We start with a 94-residue minibinder and its target, bacterial ribose 5-phosphate isomerase B.

The target sequence: MKAIIGSDHAGISGRKEAVRVFLERGWEVHEKGPEGDSEKADYPDIAHLIAQSVTSGESRFGVLVCGTGQGMAMTANRYRGARAAVITDSFTAEMSRAHNDANIACFGERVIGASAVADLLGTFLDTPFEEGRHLKRVDKIDKVTGEA

The starting binder: MTALEQYEAALAAVEEAGYDLEALQDFEGDDGEYSEDDDNEDDQKLSEERVLRIFEFIVRNIIEAARNGSPAQQIKYYLKRLRHFYRLYQKKQQ

Predicted structure:
């Protein structure tokens, strides 16, 4: 199974932690983002790549790491079929999967630190989507009001 | 371990961590999801295997959350989910 993982400059350490978690679980990993301070990467450009890969079916899961995770989540959620969640603790990691069937995990390295990315991503990946009552709710996410 | 033993282990971990287990299990004044009278048709369609897997995952997460000092309202919600999936599993055993 494939995962795609990206960051801007603020999330490089967290990106590397996420890569390690997927590799240890036997996933094929595609990595996006700068390798150091001399490379430039705007967070929307990275988030577009991850969202496109996930929503096309190329990657099962995406990960985005930046300072807060907020802008990357906003960008990714512009794509139909993207369900990007900002994860700050074990509860949001679990519930984003269990109830919302999130397919993109967003982390803020300045909010939680790079080492917490590994633990929270593990919870995210291990948590099954409950289905049941949540299927119909998740289906409504892409039914944007005001579209004709 | 049996599902009952796992359920009891989760409750014990919450109590050992210092939470007021009796207060957190008082669901009668709570009308949200997984309330005591919750009877959802879509949840009832879940397979026995899936119900047990979810139940066991909730057990593990309650124990970890309690030991890590998670907010009491999160522990209460975990306990509601735990009870719901335990009861679904019992129905599948009939």
């Amino acid at each position: 199974m494939k995962a795609i993982i990206g960051s801007d400059h603020a999330g490089i350490s967290g990106r590397k932690e996420a890569v390690r978690v997927f590799l240890e679980r036997g996933w094929e990993v595609h990595e996006k983002g700068p390798e150091g301070d001399s490379e430039k990467a705007d967070y929307p450009d990275i988030a577009h790549l991850i969202a496109q890969s996930v929503t096309s079916g190329e990657s099962r899961f995406g990960v985005l790491v930046c300072g807060t995770g907020q802008g990357m989540a906003m960008t990714a959620n512009r794509y139909r079929g993207a369900r990007a969640a900002v994860i700050t603790d074990s509860f949001t990691a679990e519930m984003s999967r269990a109830h919302n069937d999130a397919n993109i995990a967003c982390f803020g390295e300045r909010v939680i630190g790079a080492s917490a990315v590994a633990d929270l991503l593990g919870t995210f990946l291990d948590t099954p989507f409950e289905e049941g009552r949540h299927l119909k709710r998740v289906d409504k996410i892409d039914k944007v009001t005001g579209e004709a | 371990m049996t599902a009952l033993e796992q359920y009891e282990a989760a409750l014990a971990a919450v109590e050992e961590a210092g939470y007021d287990l009796e207060a957190l299990q008082d669901f009668e004044g709570d009308d949200g999801e997984y309330s005591e009278d919750d009877d959802n048709e879509d949840d009832q369609k879940l397979s026995e295997e899936r119900v047990l897997r979810i139940f066991e995952f909730i057990v593990r997460n309650i124990i970890e959350a309690a030991r890590n000092g998670s907010p009491a309202q999160q522990i209460k919600y975990y306990l509601k989910r735990l009870r719901h999936f335990y009861r679904l599993y019992q129905k599948k055993q009939q």

Every structure and binding outcome here comes from computation rather than measurement.

Let's see how the binder sits. An acidic loop and helix 3 gather around the target's Arg133, helix 4 runs along target residues Asp126 to Glu131, and helix 5 covers the target's Phe91, Glu94, Met95 and His99. To keep the chains apart, remember that the binder residues we discuss are numbered 85 or lower, and the target's 89 or higher.

## Design 1: D43Y

The binder's Asp43, in helix 3, holds the target's Arg133 through a salt bridge and a hydrogen bond to its backbone. We assess D43Y, and its predicted binding is far weaker than that of the parent sequence, meaning our best design so far. No reliable pose emerges, but tyrosine cannot supply that charge pairing.

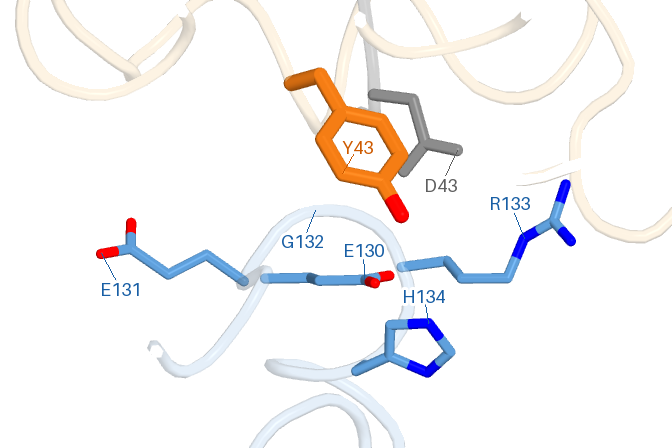
D43Y near target residues Glu130 to His134, with the old side chain gray, the new one orange and the target blue. Throughout, dashed lines are the polar contacts of just the one model drawn; the text follows the consensus of the predictions, so the two can differ.

## Design 2: D42L/R50I

The binder's Asp42 touches Gly132 and pairs with Lys136, while Arg50 pairs with Glu131 and hydrogen-bonds to the Phe129 backbone. For D42L/R50I, the prediction is a large regression from the parent sequence. The placement is uncertain; trading charged partners for hydrocarbon probably suits this polar surface poorly.

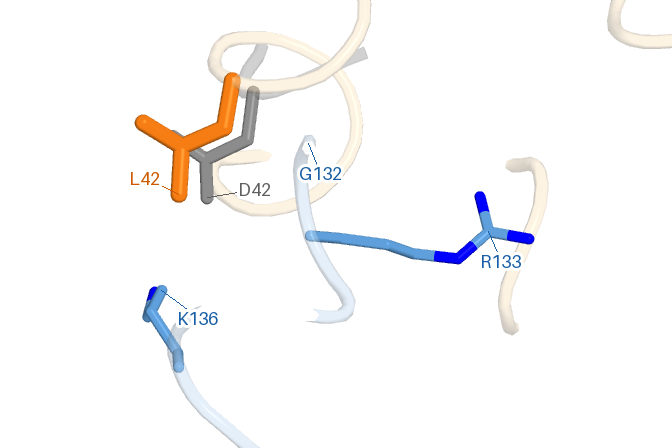
D42L beside the target's Gly132, Arg133 and Lys136.

## Design 3: Q74H

Gln74, in binder helix 5, rests against the target's Phe91. Once Q74H is made, the binder is expected to grip far more tightly than the parent sequence. Histidine also meets Phe91, perhaps fitting better ring against ring. Elsewhere, Asp43 gains packing with Arg133, and Leu46 with Gly132. We carry Q74H forward.

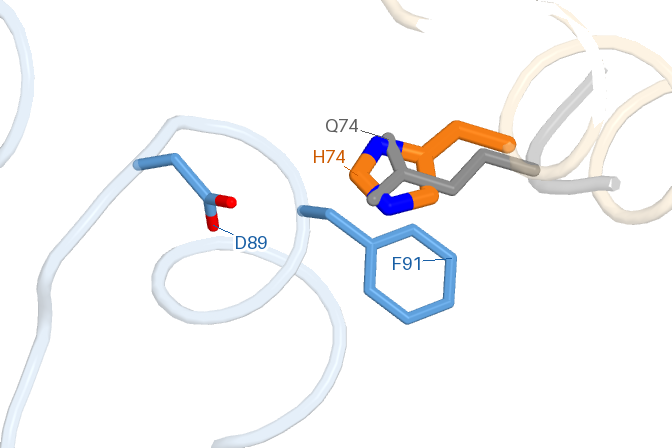
Q74H beside the target's Asp89 and Phe91.

## Design 4: D43F/H74N

D43F/H74N replaces both the aspartate holding the target's Arg133 and the histidine against Phe91. This variant's computed binding is far weaker than the parent sequence's. It has no dependable pose, and either the lost charge or the lost ring could be responsible.

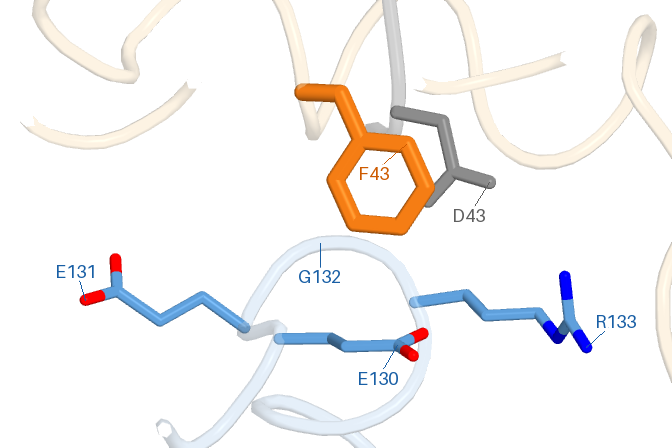
D43F near target residues Glu130 to Arg133.

## Design 5: E33N/N40I

In the binder's loop, Glu33 forms salt bridges with Arg133 and Arg137, and Asn40 leans on Arg133. For E33N/N40I, we predict a step back from the parent sequence. Asn33 makes no lasting contact, Ile40 only grazes Arg133, and Asp38 loses its salt bridge. The binder's Asp39 picks up Arg137, apparently without making up the difference.

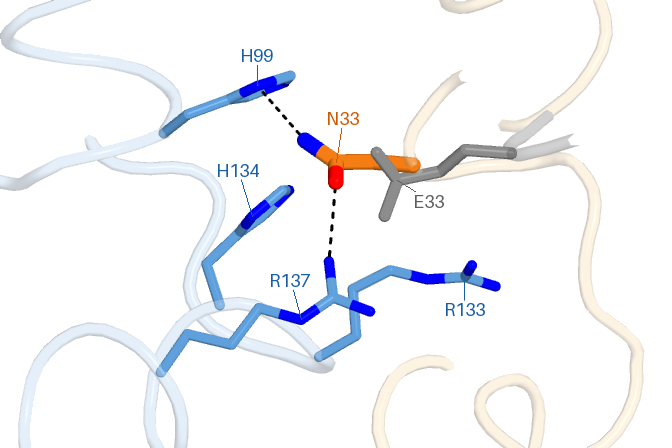
E33N near the target's His99, Arg133, His134 and Arg137.

## Design 6: H74W

We return to the binder's His74, lying against Phe91. With H74W, the modelled grip is looser than the parent sequence's. Tryptophan keeps Phe91 and also reaches the target's Asp89, so the contacts don't explain the decline. The larger ring may simply fit less comfortably.

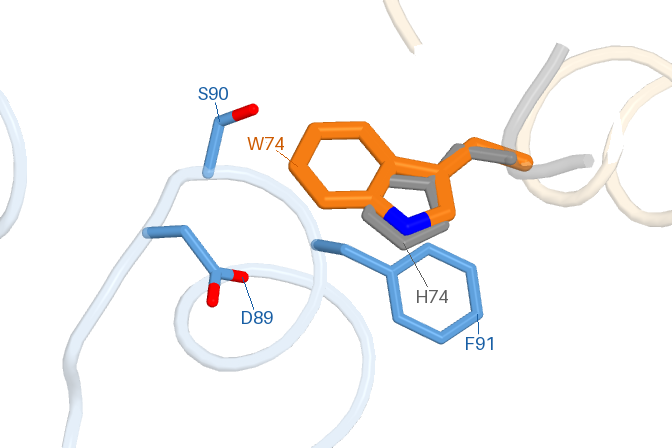
H74W beside the target's Asp89, Ser90 and Phe91.

## Design 7: D43Q/R81N

The binder's Asp43 holds Arg133, while Arg81, in helix 5, bridges Glu94 and Glu130 and touches Met95. We assess D43Q/R81N, and predicted binding falls far below the parent sequence's. No trustworthy pose results. Both replacements are polar but neutral, suggesting that charge matters at one or both positions.

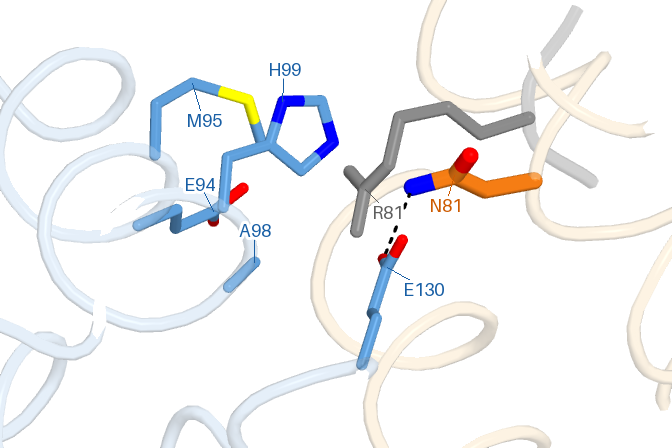
R81N near the target's Glu94, Met95, His99 and Glu130.

## Design 8: R50Y/I54R

On binder helix 4, Arg50 engages Phe129 and Glu131, and Ile54 lies against Glu130. The prediction for R50Y/I54R is a steep drop from the parent sequence. We have no firm pose to interpret, though two bulky replacements a turn apart might crowd the target's loop.

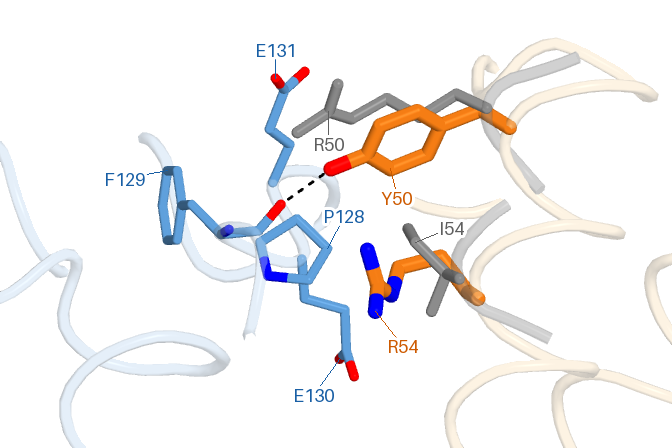
R50Y/I54R along target residues Pro128 to Glu131.

## Design 9: D38N/I54R

The binder's loop residue Asp38 pairs with Arg133, and Ile54 contacts Glu130. Once D38N/I54R is made, the expected hold is far looser than the parent sequence's, with no clear placement. Both designs containing Arg54 fare badly despite the nearby target glutamates. That casts suspicion on it, although neither isolates it.

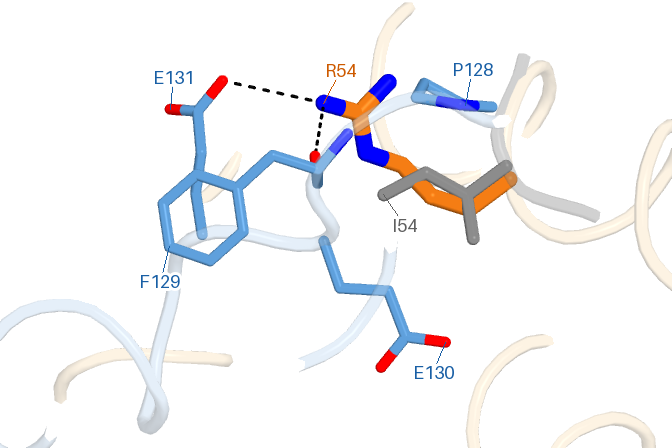
I54R along target residues Pro128 to Glu131.

## Design 10: R50H/Y78R

R50H/Y78R changes the arginine engaging Phe129 and Glu131, and a helix 5 tyrosine lying on Phe91 and Glu94. This variant's predicted binding is far stronger than the parent sequence's.

His50 gives up the salt bridge but still touches Glu131, and hydrogen-bonds to the backbones of Phe129 and Glu130. Arg78 preserves the tyrosine's packing while adding a salt bridge to Glu94 and a hydrogen bond to Ser90. Either set of polar contacts could explain the gain, and we keep both substitutions.

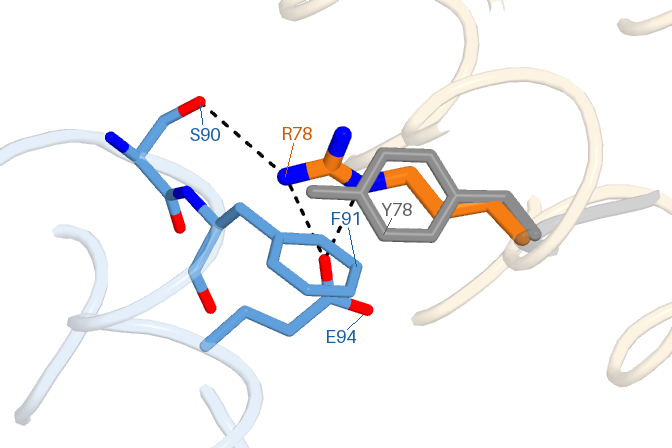
Y78R beside the target's Ser90, Phe91 and Glu94.

## Design 11: D42A

The binder's Asp42 sits against Gly132 and pairs with Lys136. For D42A, the computed result is a regression from the parent sequence. Alanine retains Gly132 but loses the salt bridge, and the binder's Tyr34 loses its hydrogen bond to Glu130. Both losses plausibly contribute.

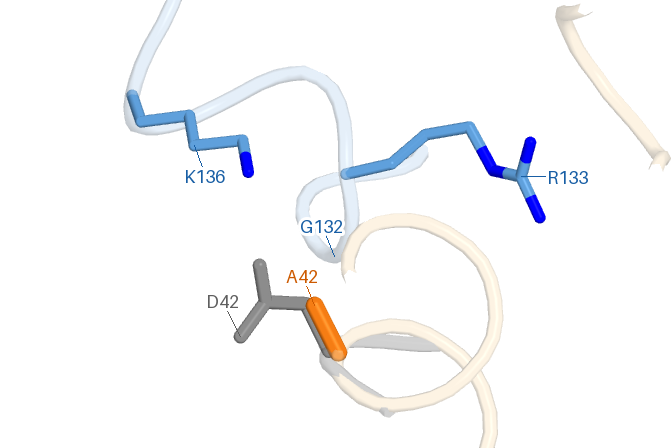
D42A beside the target's Gly132, Arg133 and Lys136.

## Design 12: H74I/R81L

On binder helix 5, His74 meets Phe91, and Arg81 meets Glu94, Met95 and Glu130. With H74I/R81L, the binder is predicted to grip far more loosely than the parent sequence. Its position is unresolved. Leucine cannot balance the glutamates' charge, though removing the histidine may also hurt.

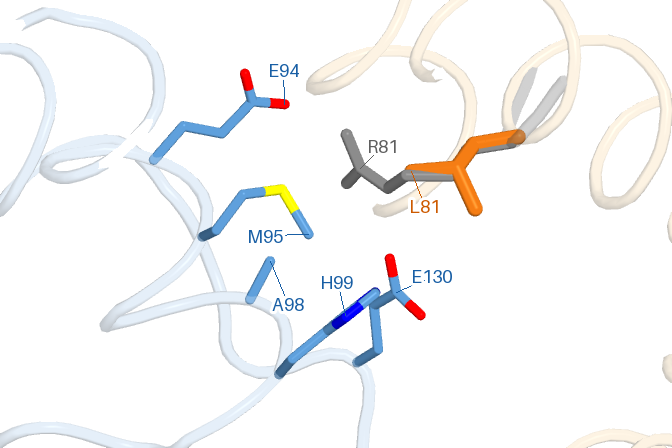
R81L, with the variant laid onto the earlier design's pose, near the target's Glu94, Met95 and Glu130.

## Design 13: D42A/F85Y

D42A/F85Y removes the aspartate paired with Lys136 and adds a hydroxyl to the helix 5 ring touching Glu130. Here, modelled binding is on par with the parent sequence's. Ala42 still touches Gly132, while Tyr85 keeps its packing and hydrogen-bonds to Glu130. Since D42A alone is unfavorable, the tyrosine seems to compensate. Neither substitution is carried forward.

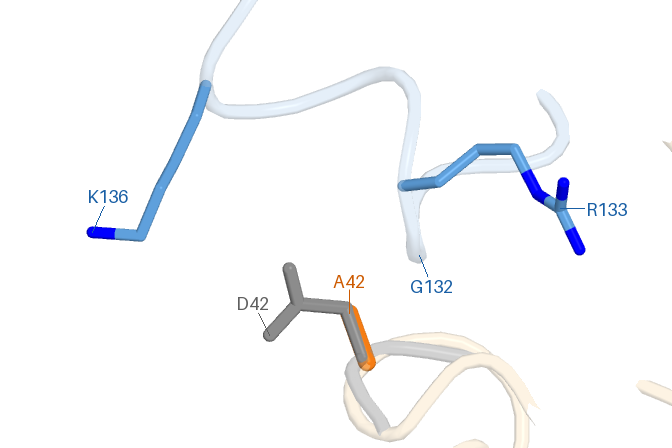
D42A near the target's Gly132, Arg133 and Lys136.

## Design 14: H84D

His84, in binder helix 5, only brushes the target's Arg133. For H84D, the prediction is a large setback from the parent sequence. Asp84 finds no stable partner, Glu33 loses its salt bridges, and Tyr34 loses its bond to Glu130. Another negative charge may displace the binder's already acidic loop.

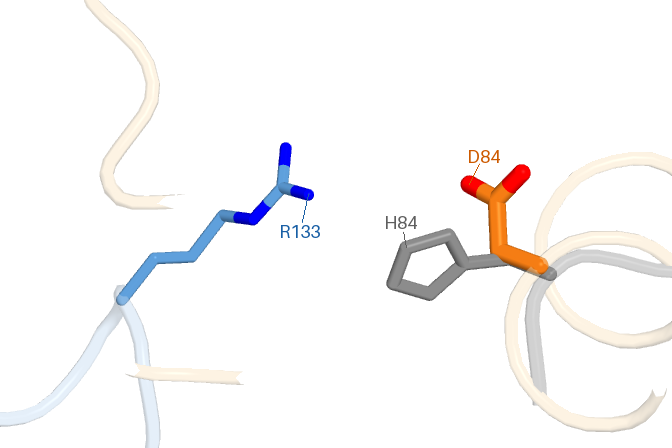
H84D near the target's Arg133.

## Design 15: D42Q/D43I

The binder's Asp42 and Asp43 pair with Lys136 and Arg133, respectively. Once D42Q/D43I is made, the computed grip is far looser than the parent sequence's. Gln42 touches only Gly132, and Ile43 has no consistent contact. Helix 3 has lost its salt bridges, which is the likely cause.

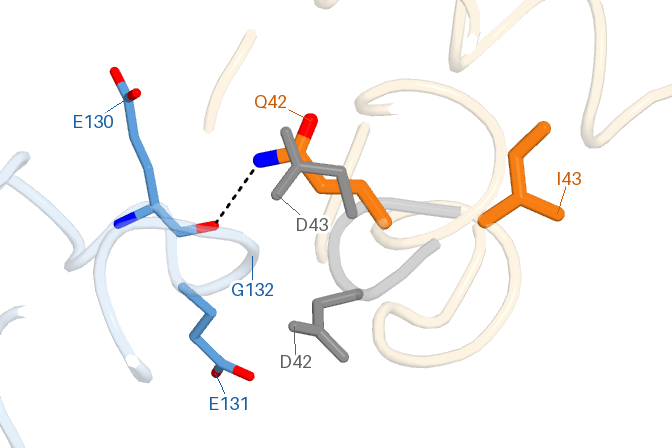
D42Q/D43I, with the old binder laid onto the new pose, near target residues Glu130 to Gly132.

## Design 16: E64K/H84Y

Glu64, in binder helix 4, scarcely reaches Thr123, and His84 just skims Arg133. We assess E64K/H84Y, and its predicted binding is stronger than the parent sequence's.

Lys64 forms a salt bridge with Asp119 and hydrogen-bonds to that residue's backbone and to Thr123. Tyr84 hydrogen-bonds to Arg133. Elsewhere, the binder's Asn61 and Ser70 gain bonds to Thr127 and Ser90, respectively. The charge reversal and tyrosine's longer reach may both help, and we keep the pair.

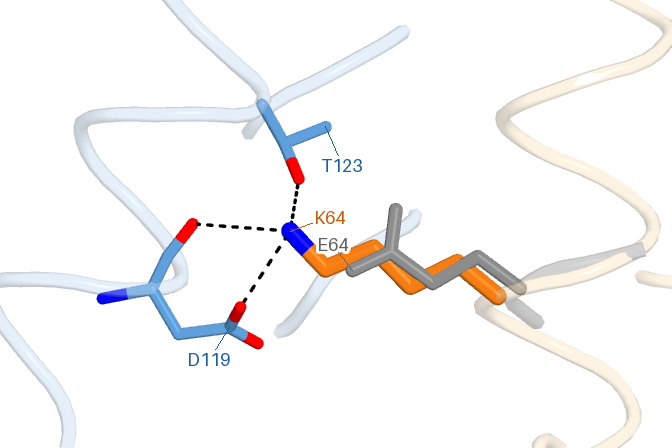
E64K beside the target's Asp119 and Thr123.

## Design 17: N61H/R81K

The binder's Asn61 hydrogen-bonds to Glu94 and Thr127, while Arg81 bridges Glu94 and Glu130. For N61H/R81K, we predict essentially no change from the parent sequence, which we retain. His61 preserves the hydrogen bonds, and Lys81 keeps Glu130 while exchanging Glu94 and Met95 for His99. Similar chemistry appears to do a similar job.

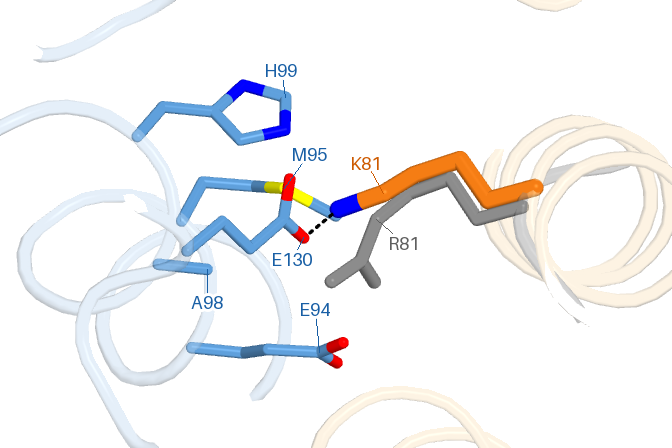
R81K near the target's Glu94, Met95, His99 and Glu130.

## Design 18: Y34Q/N40D

In the binder's loop, Tyr34 hydrogen-bonds to His99, Glu130 and His134, and Asn40 touches Arg133. With Y34Q/N40D, the expected grip is looser than the parent sequence's. Gln34 makes no persistent contact, while Asp40 stays against Arg133. Asp37 now pairs with that arginine, but Glu33 and Asp38 lose their salt bridges, suggesting that the loop rearranges.

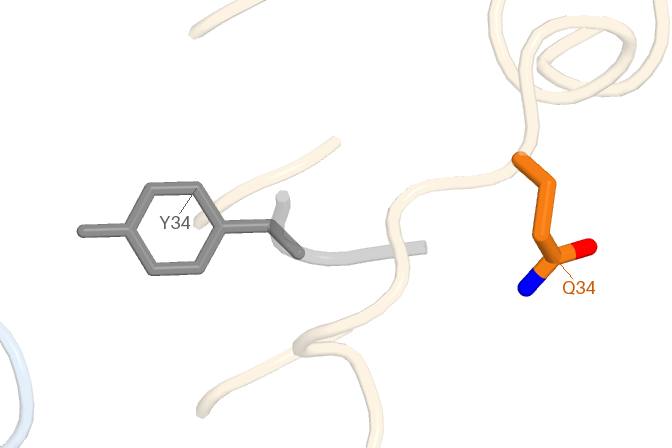
Y34Q, with the old binder laid onto the new pose and no target residue close enough to draw.

## What this target asks of a binder

Our best design carries R50H/E64K/Q74H/Y78R/H84Y and is predicted to bind far better than the start.

Its sequence: MTALEQYEAALAAVEEAGYDLEALQDFEGDDGEYSEDDDNEDDQKLSEEHVLRIFEFIVRNIIKAARNGSPAQHIKYRLKRLRYFYRLYQKKQQ

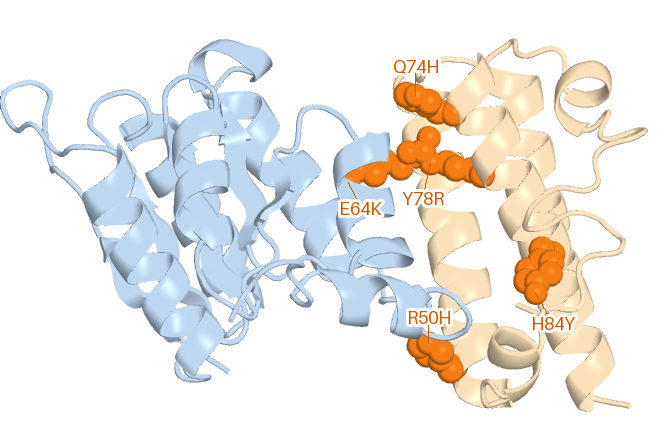
The whole final complex, with the target pale blue, the binder pale orange and side chains that differ from the start as orange spheres.

The predictions favor matching charge patch by patch. Acidic binder residues at 33, 38, 42 and 43 face the target's Arg133, Lys136 and Arg137, with Tyr34 apparently steadying the loop. Basic residues at 64, 78 and 81 face the target's Asp119, Glu94 and Glu130.

Around those charges, they favor histidine at 74 against Phe91, hydrogen-bonding side chains at 50, 61 and 84, and retained packing from Ile54, Phe57, Tyr77 and Phe85. Several of these preferences rest on paired substitutions, and positions 57 and 77 are never varied.

They argue against bulky or neutral replacements for Asp43, uncompensated loss of Asp42, tryptophan at 74 and aspartate at 84. With less certainty, they also discourage arginine at 54 and an uncharged residue at 81.